Client: The target is a stress-response A/B barrel domain-containing protein from the DPANN group, and I have a minibinder designed against it.

Target sequence: MYIHIALFKWKQNVTTAQIKKTLQSIKKLKTKIKGVTSIYCGKNVHKMAKGFTHGAVIIAENKSALTSYRKHVDHIQIAETVIATTKDGLGFDFEDSQI

Starting design: SDADSPENIRELLRIAREHGVSPEDFDRGREVLRRAFRVYRERIGPVPLTLARFERTLLPQFGDRGIDLDDPDAPEQAASLFILV

Computed backbone of the complex, before any changes:
């Protein structure tokens, strides 16, 4: 099981409606990618958020499925939007039980 | 699309002016982004993303994201923006 975490810090002029639209678009990728088992998106409610107000978690069967997720034409369009609307981001990818 | 076509260069210059990218940073940034695109393709493989789109997306972002164009790691940092999502 391969897990991808993305945390987002949005530019000042980005609205809640824009954020919701982007996160909803990410969630829709679950049904378009073989081997992506779950996508969770939400607002960060932790006090130590450091300005990362939202995140997405993509759970894939393997690394190949996560690569397919990144290659998808809809993902590329979402990535262009995220790059244009965020001022910072943090990626964290790991294989479950690999320490 | 062709990243070196006159049409694409005009569009990229328009984007650069809109985001306050100097002529020096325009040329230097494109050098960095061509290396970044190779890094990105090496990690992900073939994708339906052209160099022209990659440059238009990332060229306006270096200043805001604190990516130093003279940093030898700048191509890796730029490629990582597309990989992050």
């Amino acid at each position: 099981m391969y897990i991808h975490i993305a945390l987002f810090k949005w530019k000042q002029n980005v609205t809640t409606a824009q954020i919701k639209k982007t996160l909803q678009s990410i969630k829709k990728l679950k049904t378009k990618i073989k081997g992506v088992t779950s996508i969770y998106c939400g607002k960060n409610v932790h006090k130590m958020a450091k300005g990362f107000t939202h995140g997405a978690v993509i759970i894939a069967e393997n690394k190949s499925a996560l690569t397919s997720y990144r290659k998808h034409v809809d993902h590329i369009q979402i990535a262009e939007t995220v790059i244009a609307t965020t001022k910072d981001g943090l990626g964290f990818d790991f294989e479950d039980s690999q320490i | 699309s062709d990243a070196d076509s006159p049409e694409n260069i005009r569009e990229l210059l328009r984007i650069a002016r809109e985001h306050g990218v100097s002529p020096e940073d325009f040329d230097r940034g494109r050098e960095v982004l061509r290396r970044a695109f190779r890094v990105y393709r090496e990690r992900i493989g073939p994708v339906p993303l052209t160099l022209a789109r990659f440059e238009r997306t990332l060229l306006p972002q270096f200043g805001d994201r604190g990516i130093d164009l003279d940093d030898p790691d700048a191509p890796e940092q730029a490629a990582s923006l597309f990989i992050l999502v």

How does it sit?

Consultant: Mostly along the target's helical stretch from Arg70 to Ile83. Binder residues Ile44, Val47, Pro48 and Leu49 cover one end. At the other, Thr57, Leu58, Gln61, Leu81 and Phe82 surround the target's Ile83, while Arg53 forms a salt bridge with its Glu80. The binder's last two residues hydrogen-bond through their backbone to the target's His4, on a strand. All structures and binding effects here, however plausible, are computed rather than measured.

Client: Is the mutant with asparagine in place of Ile44 and methionine in place of Gln61 predicted to bind worse than this incumbent?

Consultant: Yes, worse. Asn44 trades packing against the target's Arg70 and Lys71 for a backbone hydrogen bond to Lys71, and Met61 loses hold of the target's Ile83. Either mutation could be responsible.

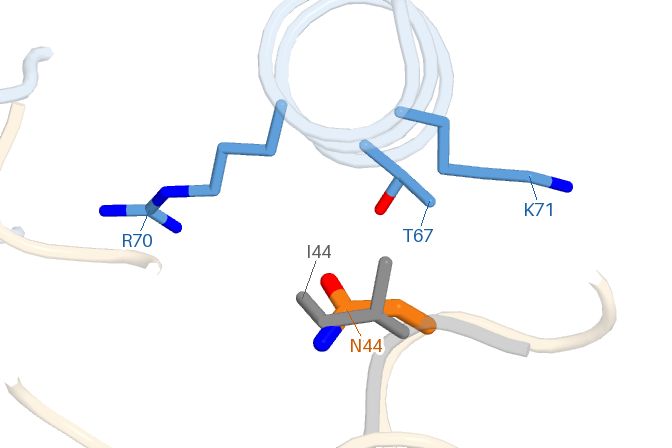
Asparagine in place of Ile44 near target Thr67, Arg70 and Lys71, with the old side chain gray, the new orange and the target's residues blue. Each close-up shows one of several predicted models, with close polar atoms joined by dashes; the text counts only contacts that most of the models share.

Client: Is binding preserved with isoleucine in place of Val47 and phenylalanine in place of Leu49?

Consultant: No, predicted binding is reduced. Phe49 still meets the target's Ile76, but Ile47 leaves its Lys71 and the binder's Pro48 leaves its Val73. The bulkier pair may fit this loop poorly.

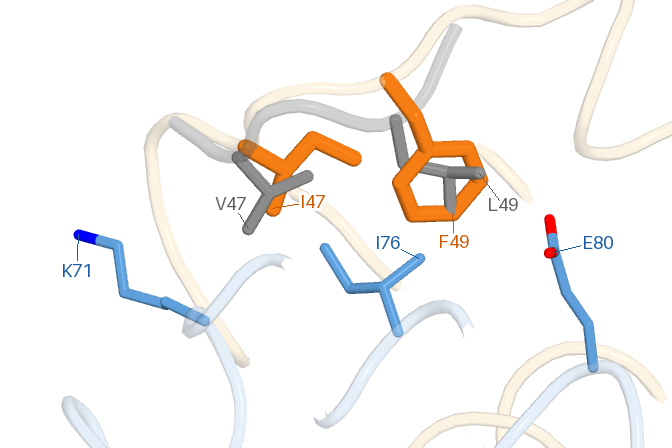
Isoleucine in place of Val47 and phenylalanine in place of Leu49, with target Lys71, Ile76 and Glu80.

Client: Is aspartate in place of Phe82 an improvement?

Consultant: No, a large predicted step backward, with no reliable placement on the target. The ring lies against the target's Ala79, Glu80 and Ile83, a largely nonpolar surface that probably cannot accommodate a short, charged side chain.

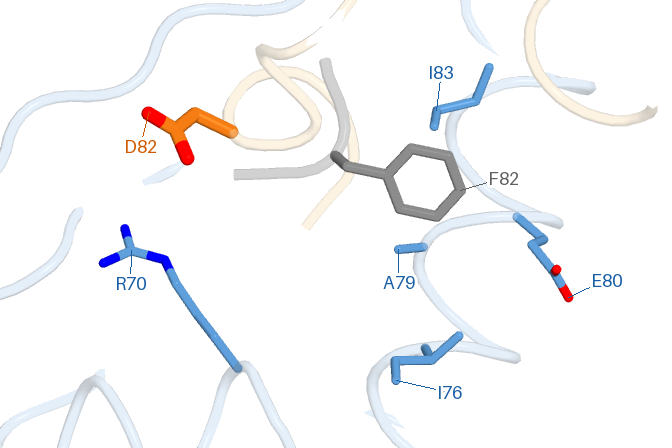
Aspartate in place of Phe82, overlaid on the incumbent's pose, with target Ala79, Glu80 and Ile83.

Client: Is isoleucine in place of Leu49 worse than the incumbent?

Consultant: No, it is predicted to be equivalent. Both isomers cover the target's Ile76, and the binder's Val47 slips off the target's Lys71 without evident cost.

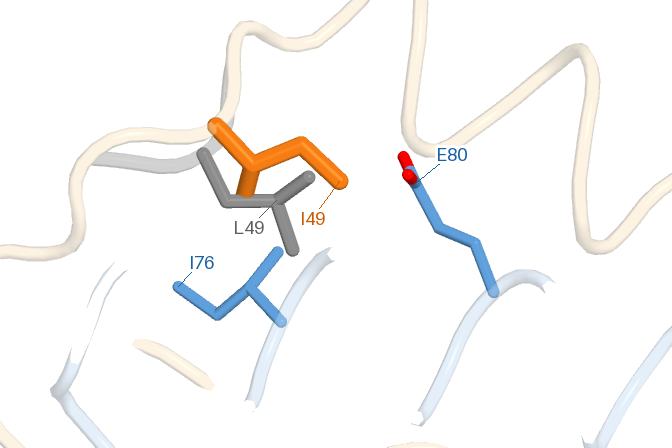
Isoleucine in place of Leu49, with target Ile76 and Glu80.

Client: Does binding hold with phenylalanine in place of Arg65 and tyrosine in place of Leu81?

Consultant: No, it is expected to weaken. Arg65 hydrogen-bonds to the target's Thr86 and Ile83 backbone, whereas Phe65 only rests against its Lys87. Tyr81 keeps contact with the target's Ile83, but the binder's Gln61 loses it. The two mutations cannot be separated here.

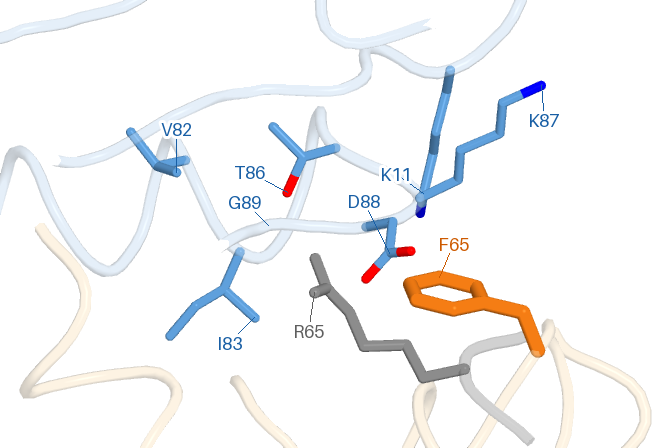
Phenylalanine in place of Arg65, with target Ile83, Thr86 and Lys87.

Client: Does methionine in place of Arg65 improve on the incumbent?

Consultant: No, the prediction is roughly equal. Met65 makes no lasting target contact, and Gln61 again loses its own. Arginine's hydrogen bonds seem dispensable here, so their loss alone hardly explains the previous mutant.

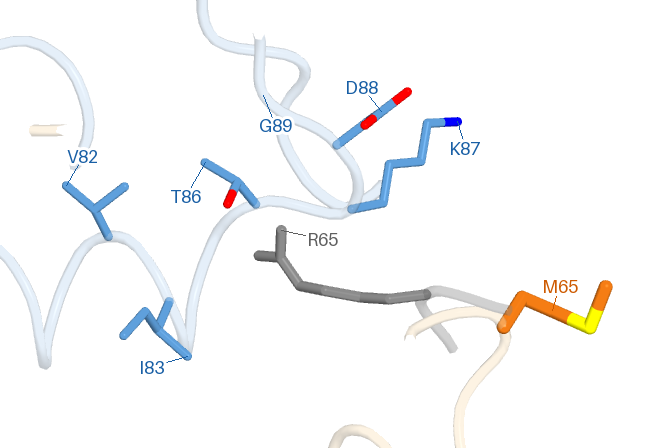
Methionine in place of Arg65, with target Ile83, Thr86 and Lys87.

Client: Is glutamate in place of the binder's Ile83 worse?

Consultant: No, it is predicted to be better, and becomes the incumbent. Glu83 retains the packing and backbone hydrogen bond with the target's Arg70. A negative charge plausibly suits that neighbor, though no salt bridge appears. The binder's tail also shifts: Leu84 and Val85 reach the target's Phe8, and Val85 gains its Ile26 while leaving its Ala79.

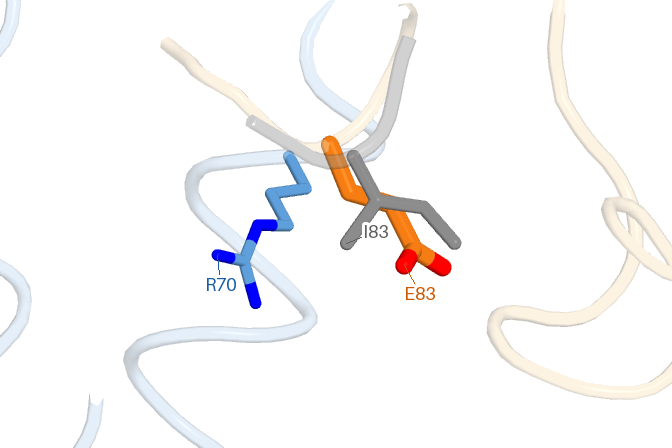
Glutamate in place of the binder's Ile83, with target Arg70.

Client: Is binding preserved with glutamate in place of Leu49 and threonine in place of Asp64?

Consultant: No, modelled binding drops. Glu49 still touches the target's Ile76 but brings a like charge close to its Glu80. Thr64 exchanges a salt bridge with the target's Lys11 for packing on its Lys87. Repulsion is a plausible cause, though it is not isolated.

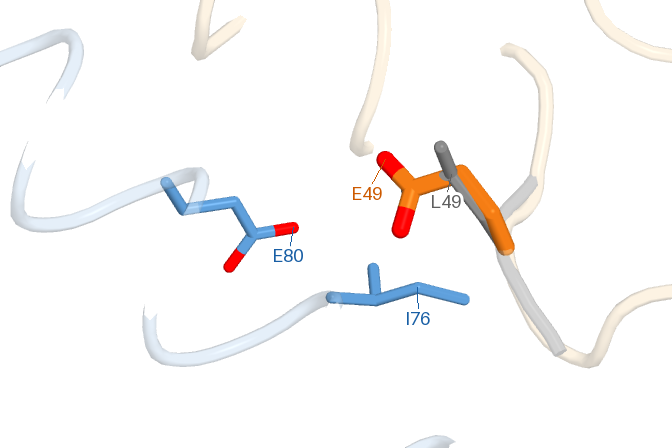
Glutamate in place of Leu49, with target Ile76 and Glu80.

Client: Are histidine in place of Glu83 and tyrosine in place of Leu84 an improvement?

Consultant: No, a large step backward in the prediction. Both positions keep their contacts, and Tyr84 even adds a hydrogen bond to the target's Thr86, although the binder's Val85 leaves the target's Phe8 and Ile26. The contacts don't explain so large a drop; lost charge or added bulk might.

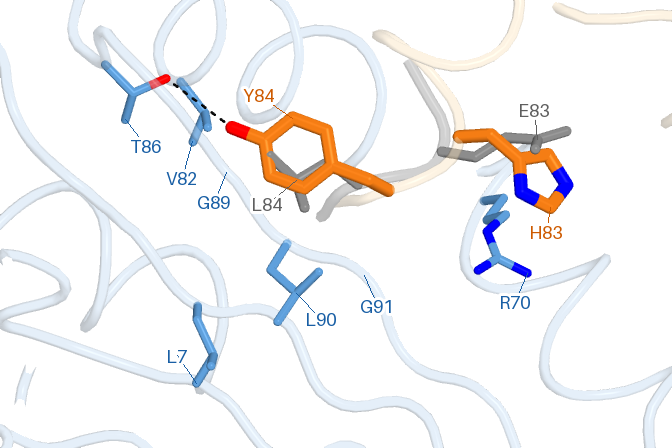
Histidine in place of Glu83 and tyrosine in place of Leu84, with target Arg70, Thr86, Gly89 and Leu90.

Client: Is tryptophan in place of Phe82 worse than the incumbent?

Consultant: No, computed binding is equivalent. The larger ring covers the same patch and extends to the target's Ile76, which the binder's Pro48 gives up. The gain and loss may cancel.

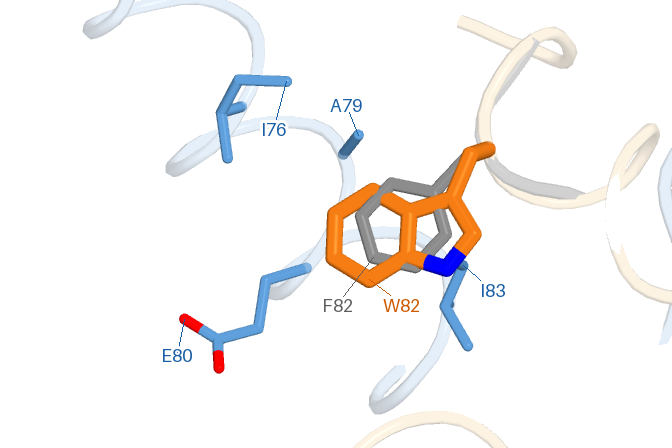
Tryptophan in place of Phe82, with target Ile76, Ala79, Glu80 and Ile83.

Client: Is binding preserved with valine in place of Asp64 and aspartate in place of Leu84?

Consultant: Preserved and improved, by prediction, so this mutant is the new incumbent. Val64 gives up the salt bridge to the target's Lys11 and, along with Arg65, packs against its Lys87. Asp84 keeps the backbone hydrogen bond to the target's His4 and lies on its Leu90 and Gly91, leaving Phe8 and Gly89. Neither mutation can be credited alone, and the contacts offer no clear explanation.

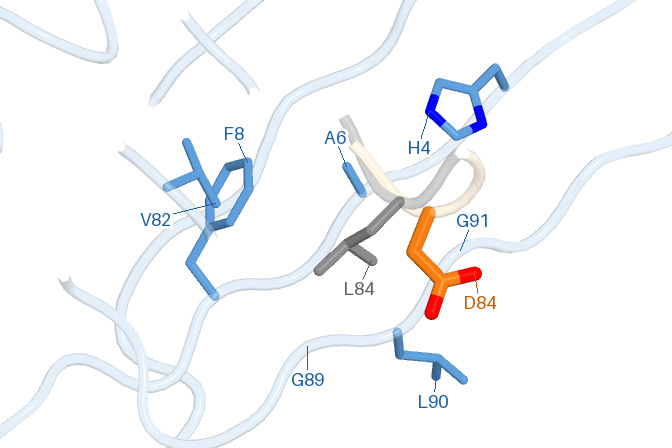
Aspartate in place of Leu84, with target His4, Phe8, Leu90 and Gly91.

Client: Is leucine in place of Gln61 an improvement?

Consultant: No, a predicted step backward. Like methionine earlier, leucine fails to stay on the target's Ile83. The binder's Val64 also leaves the target's Lys87, and Arg65 loses its bonds to the target's backbone. Glutamine may help seat this part of the helix.

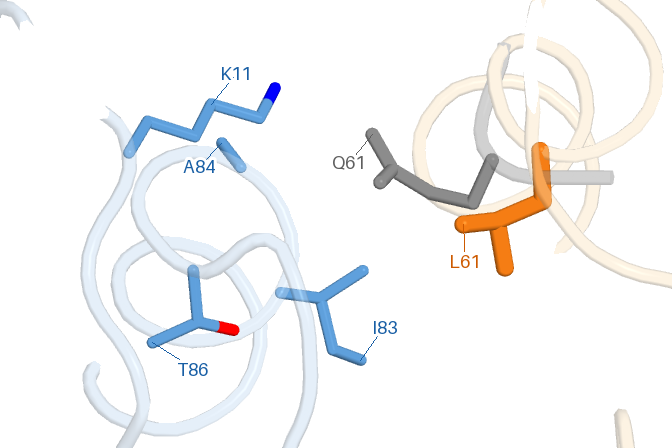
Leucine in place of Gln61, with target Ile83, Ala84 and Thr86.

Client: Is the mutant with valine in place of Leu81 and aspartate in place of Glu83 worse?

Consultant: No, it is modelled as equivalent. Val81 still reaches the target's Ile83, and Asp83 keeps both the negative charge and the backbone hydrogen bond to the target's Arg70. Shorter side chains of the same character apparently suffice.

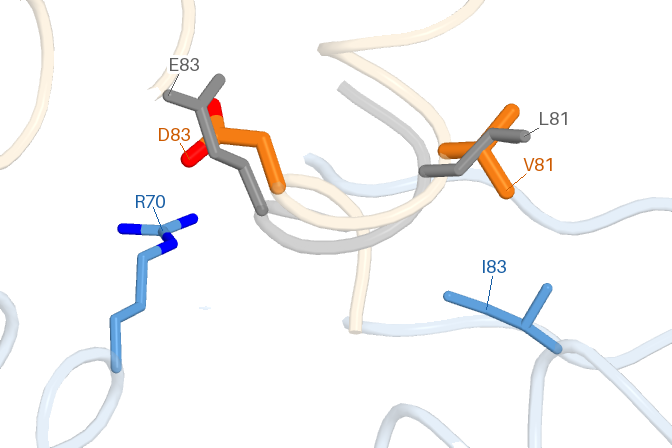
Valine in place of Leu81 and aspartate in place of Glu83, with target Arg70 and Ile83.

Client: Is binding preserved with lysine in place of Arg65?

Consultant: Yes, predicted binding is essentially preserved. Lysine, also long and positive, makes the same hydrogen bonds to the target's Ile83 and Thr86, while packing on Ile83 instead of Lys87.

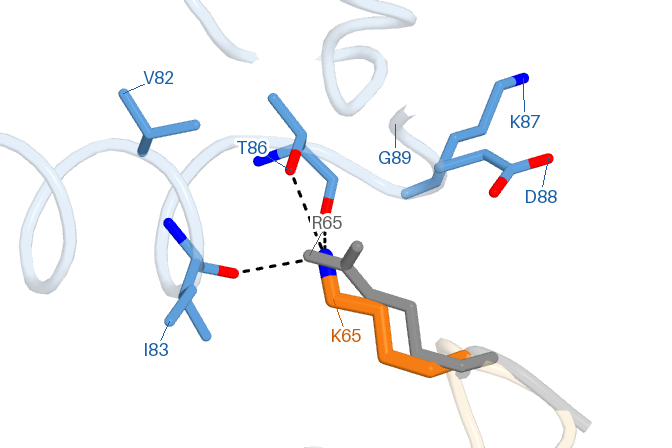
Lysine in place of Arg65, with target Ile83, Thr86 and Lys87.

Client: Does aspartate in place of Phe82 improve on the present incumbent?

Consultant: No, it is again predicted to be far worse. Asp82 only grazes the target's His75, Ala79 and Ile83. The mutations carried forward evidently cannot make up for the missing ring.

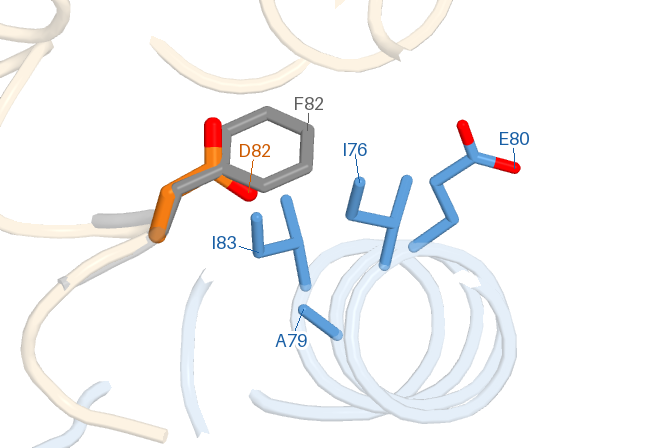
Aspartate in place of Phe82, with target Ala79, Glu80 and Ile83.

Client: Is lysine in place of Tyr40 worse?

Consultant: No, the prediction is about the same. Tyrosine merely brushes the target's Arg70 and Ile76, and lysine only Ile76, so there is probably little to lose.

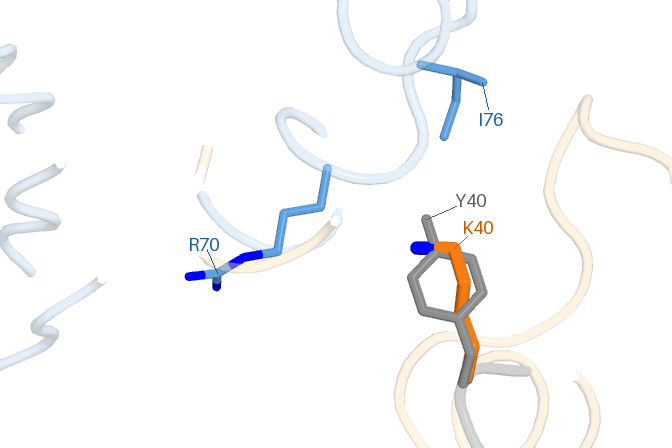
Lysine in place of Tyr40, with target Arg70 and Ile76.

Client: Does binding hold with asparagine in place of Pro46 and isoleucine in place of Arg65?

Consultant: No, it is expected to fall. Position 46 hardly meets the target's Lys71 either way, while Ile65 loses the hydrogen bonds and just skims the target's Lys87. Since methionine was tolerated without those bonds, the cause may be isoleucine's branched shape or a looser loop without proline.

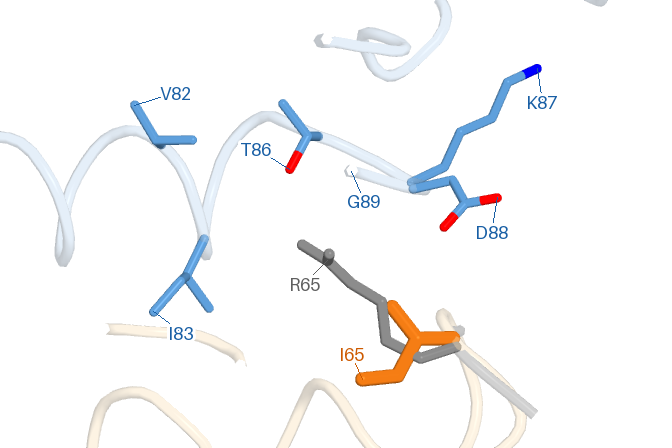
Isoleucine in place of Arg65, with target Ile83, Thr86 and Lys87.

Client: Is leucine in place of Phe82 an improvement?

Consultant: No, a step backward in predicted binding, though milder than with aspartate. Leucine keeps the target's Ala79 and Ile83 but misses its Glu80, suggesting that the patch needs breadth as well as nonpolar character.

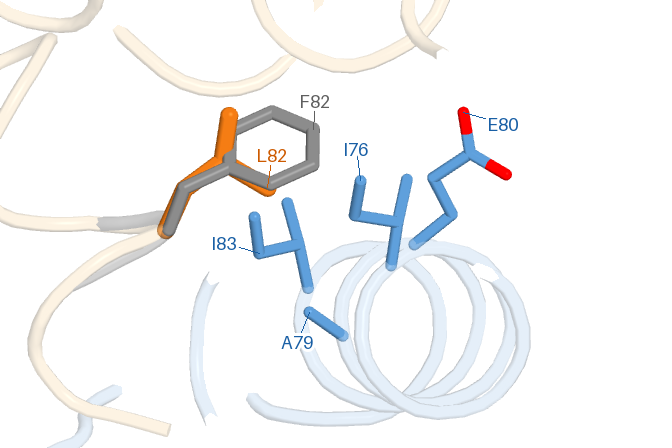
Leucine in place of Phe82, with target Ala79, Glu80 and Ile83.

Client: Is phenylalanine in place of Tyr40 worse than the incumbent?

Consultant: No, it is predicted to be equivalent. The ring only glances off the target's Ile76, and the hydroxyl seems unnecessary at this fringe position.

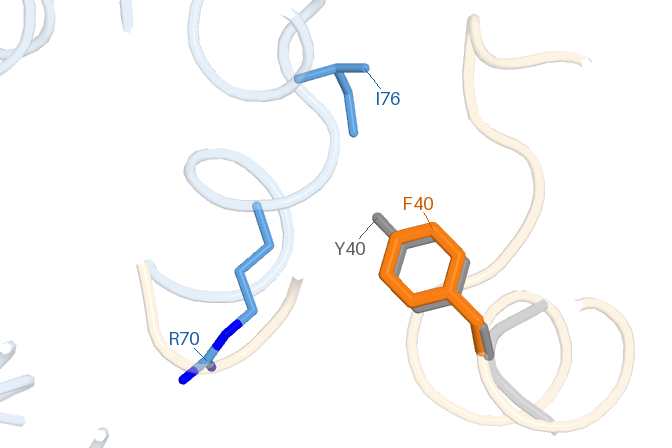
Phenylalanine in place of Tyr40, with target Arg70 and Ile76.

Client: Which design is best overall?

Consultant: The one with valine in place of Asp64, glutamate in place of Ile83 and aspartate in place of Leu84. It is predicted to bind far better than the starting design, with a confidently modelled interface.

Final design: SDADSPENIRELLRIAREHGVSPEDFDRGREVLRRAFRVYRERIGPVPLTLARFERTLLPQFGVRGIDLDDPDAPEQAASLFEDV

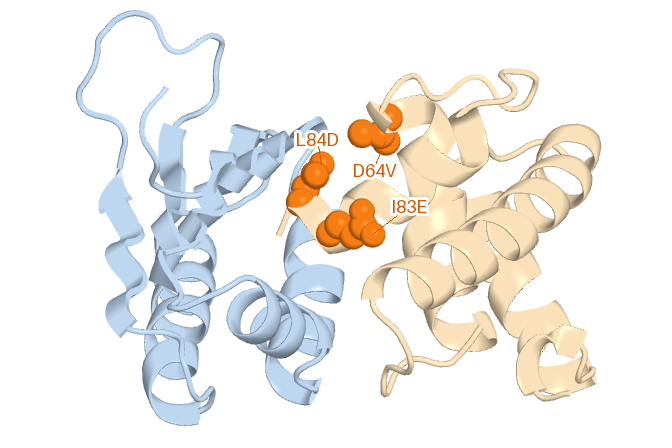
The whole final complex, with the target pale blue, the binder pale orange and the side chains that differ from the start as orange spheres.

Client: What does this target want from a binder?

Consultant: Above all, the predictions favor a broad aromatic side chain, phenylalanine or tryptophan, at binder position 82, over the target's Ala79, Glu80 and Ile83. Around the target's Ile83 they favor glutamine at 61 and leucine or valine at 81, and over its Ile76, leucine or isoleucine at 49. They favor an acidic residue at binder position 83, beside the target's Arg70, and aspartate at 84 together with valine at 64, with the tail's backbone still bonded to the target's His4. Position 65 accepts arginine, lysine or methionine, and position 40 appears permissive.

They argue against aspartate or leucine at 82 and leucine at 61. Less certainly, because these mutations came in pairs, they disfavor a negative charge at 49 near the target's Glu80, extra bulk at 47 and 49, and histidine at 83 combined with tyrosine at 84.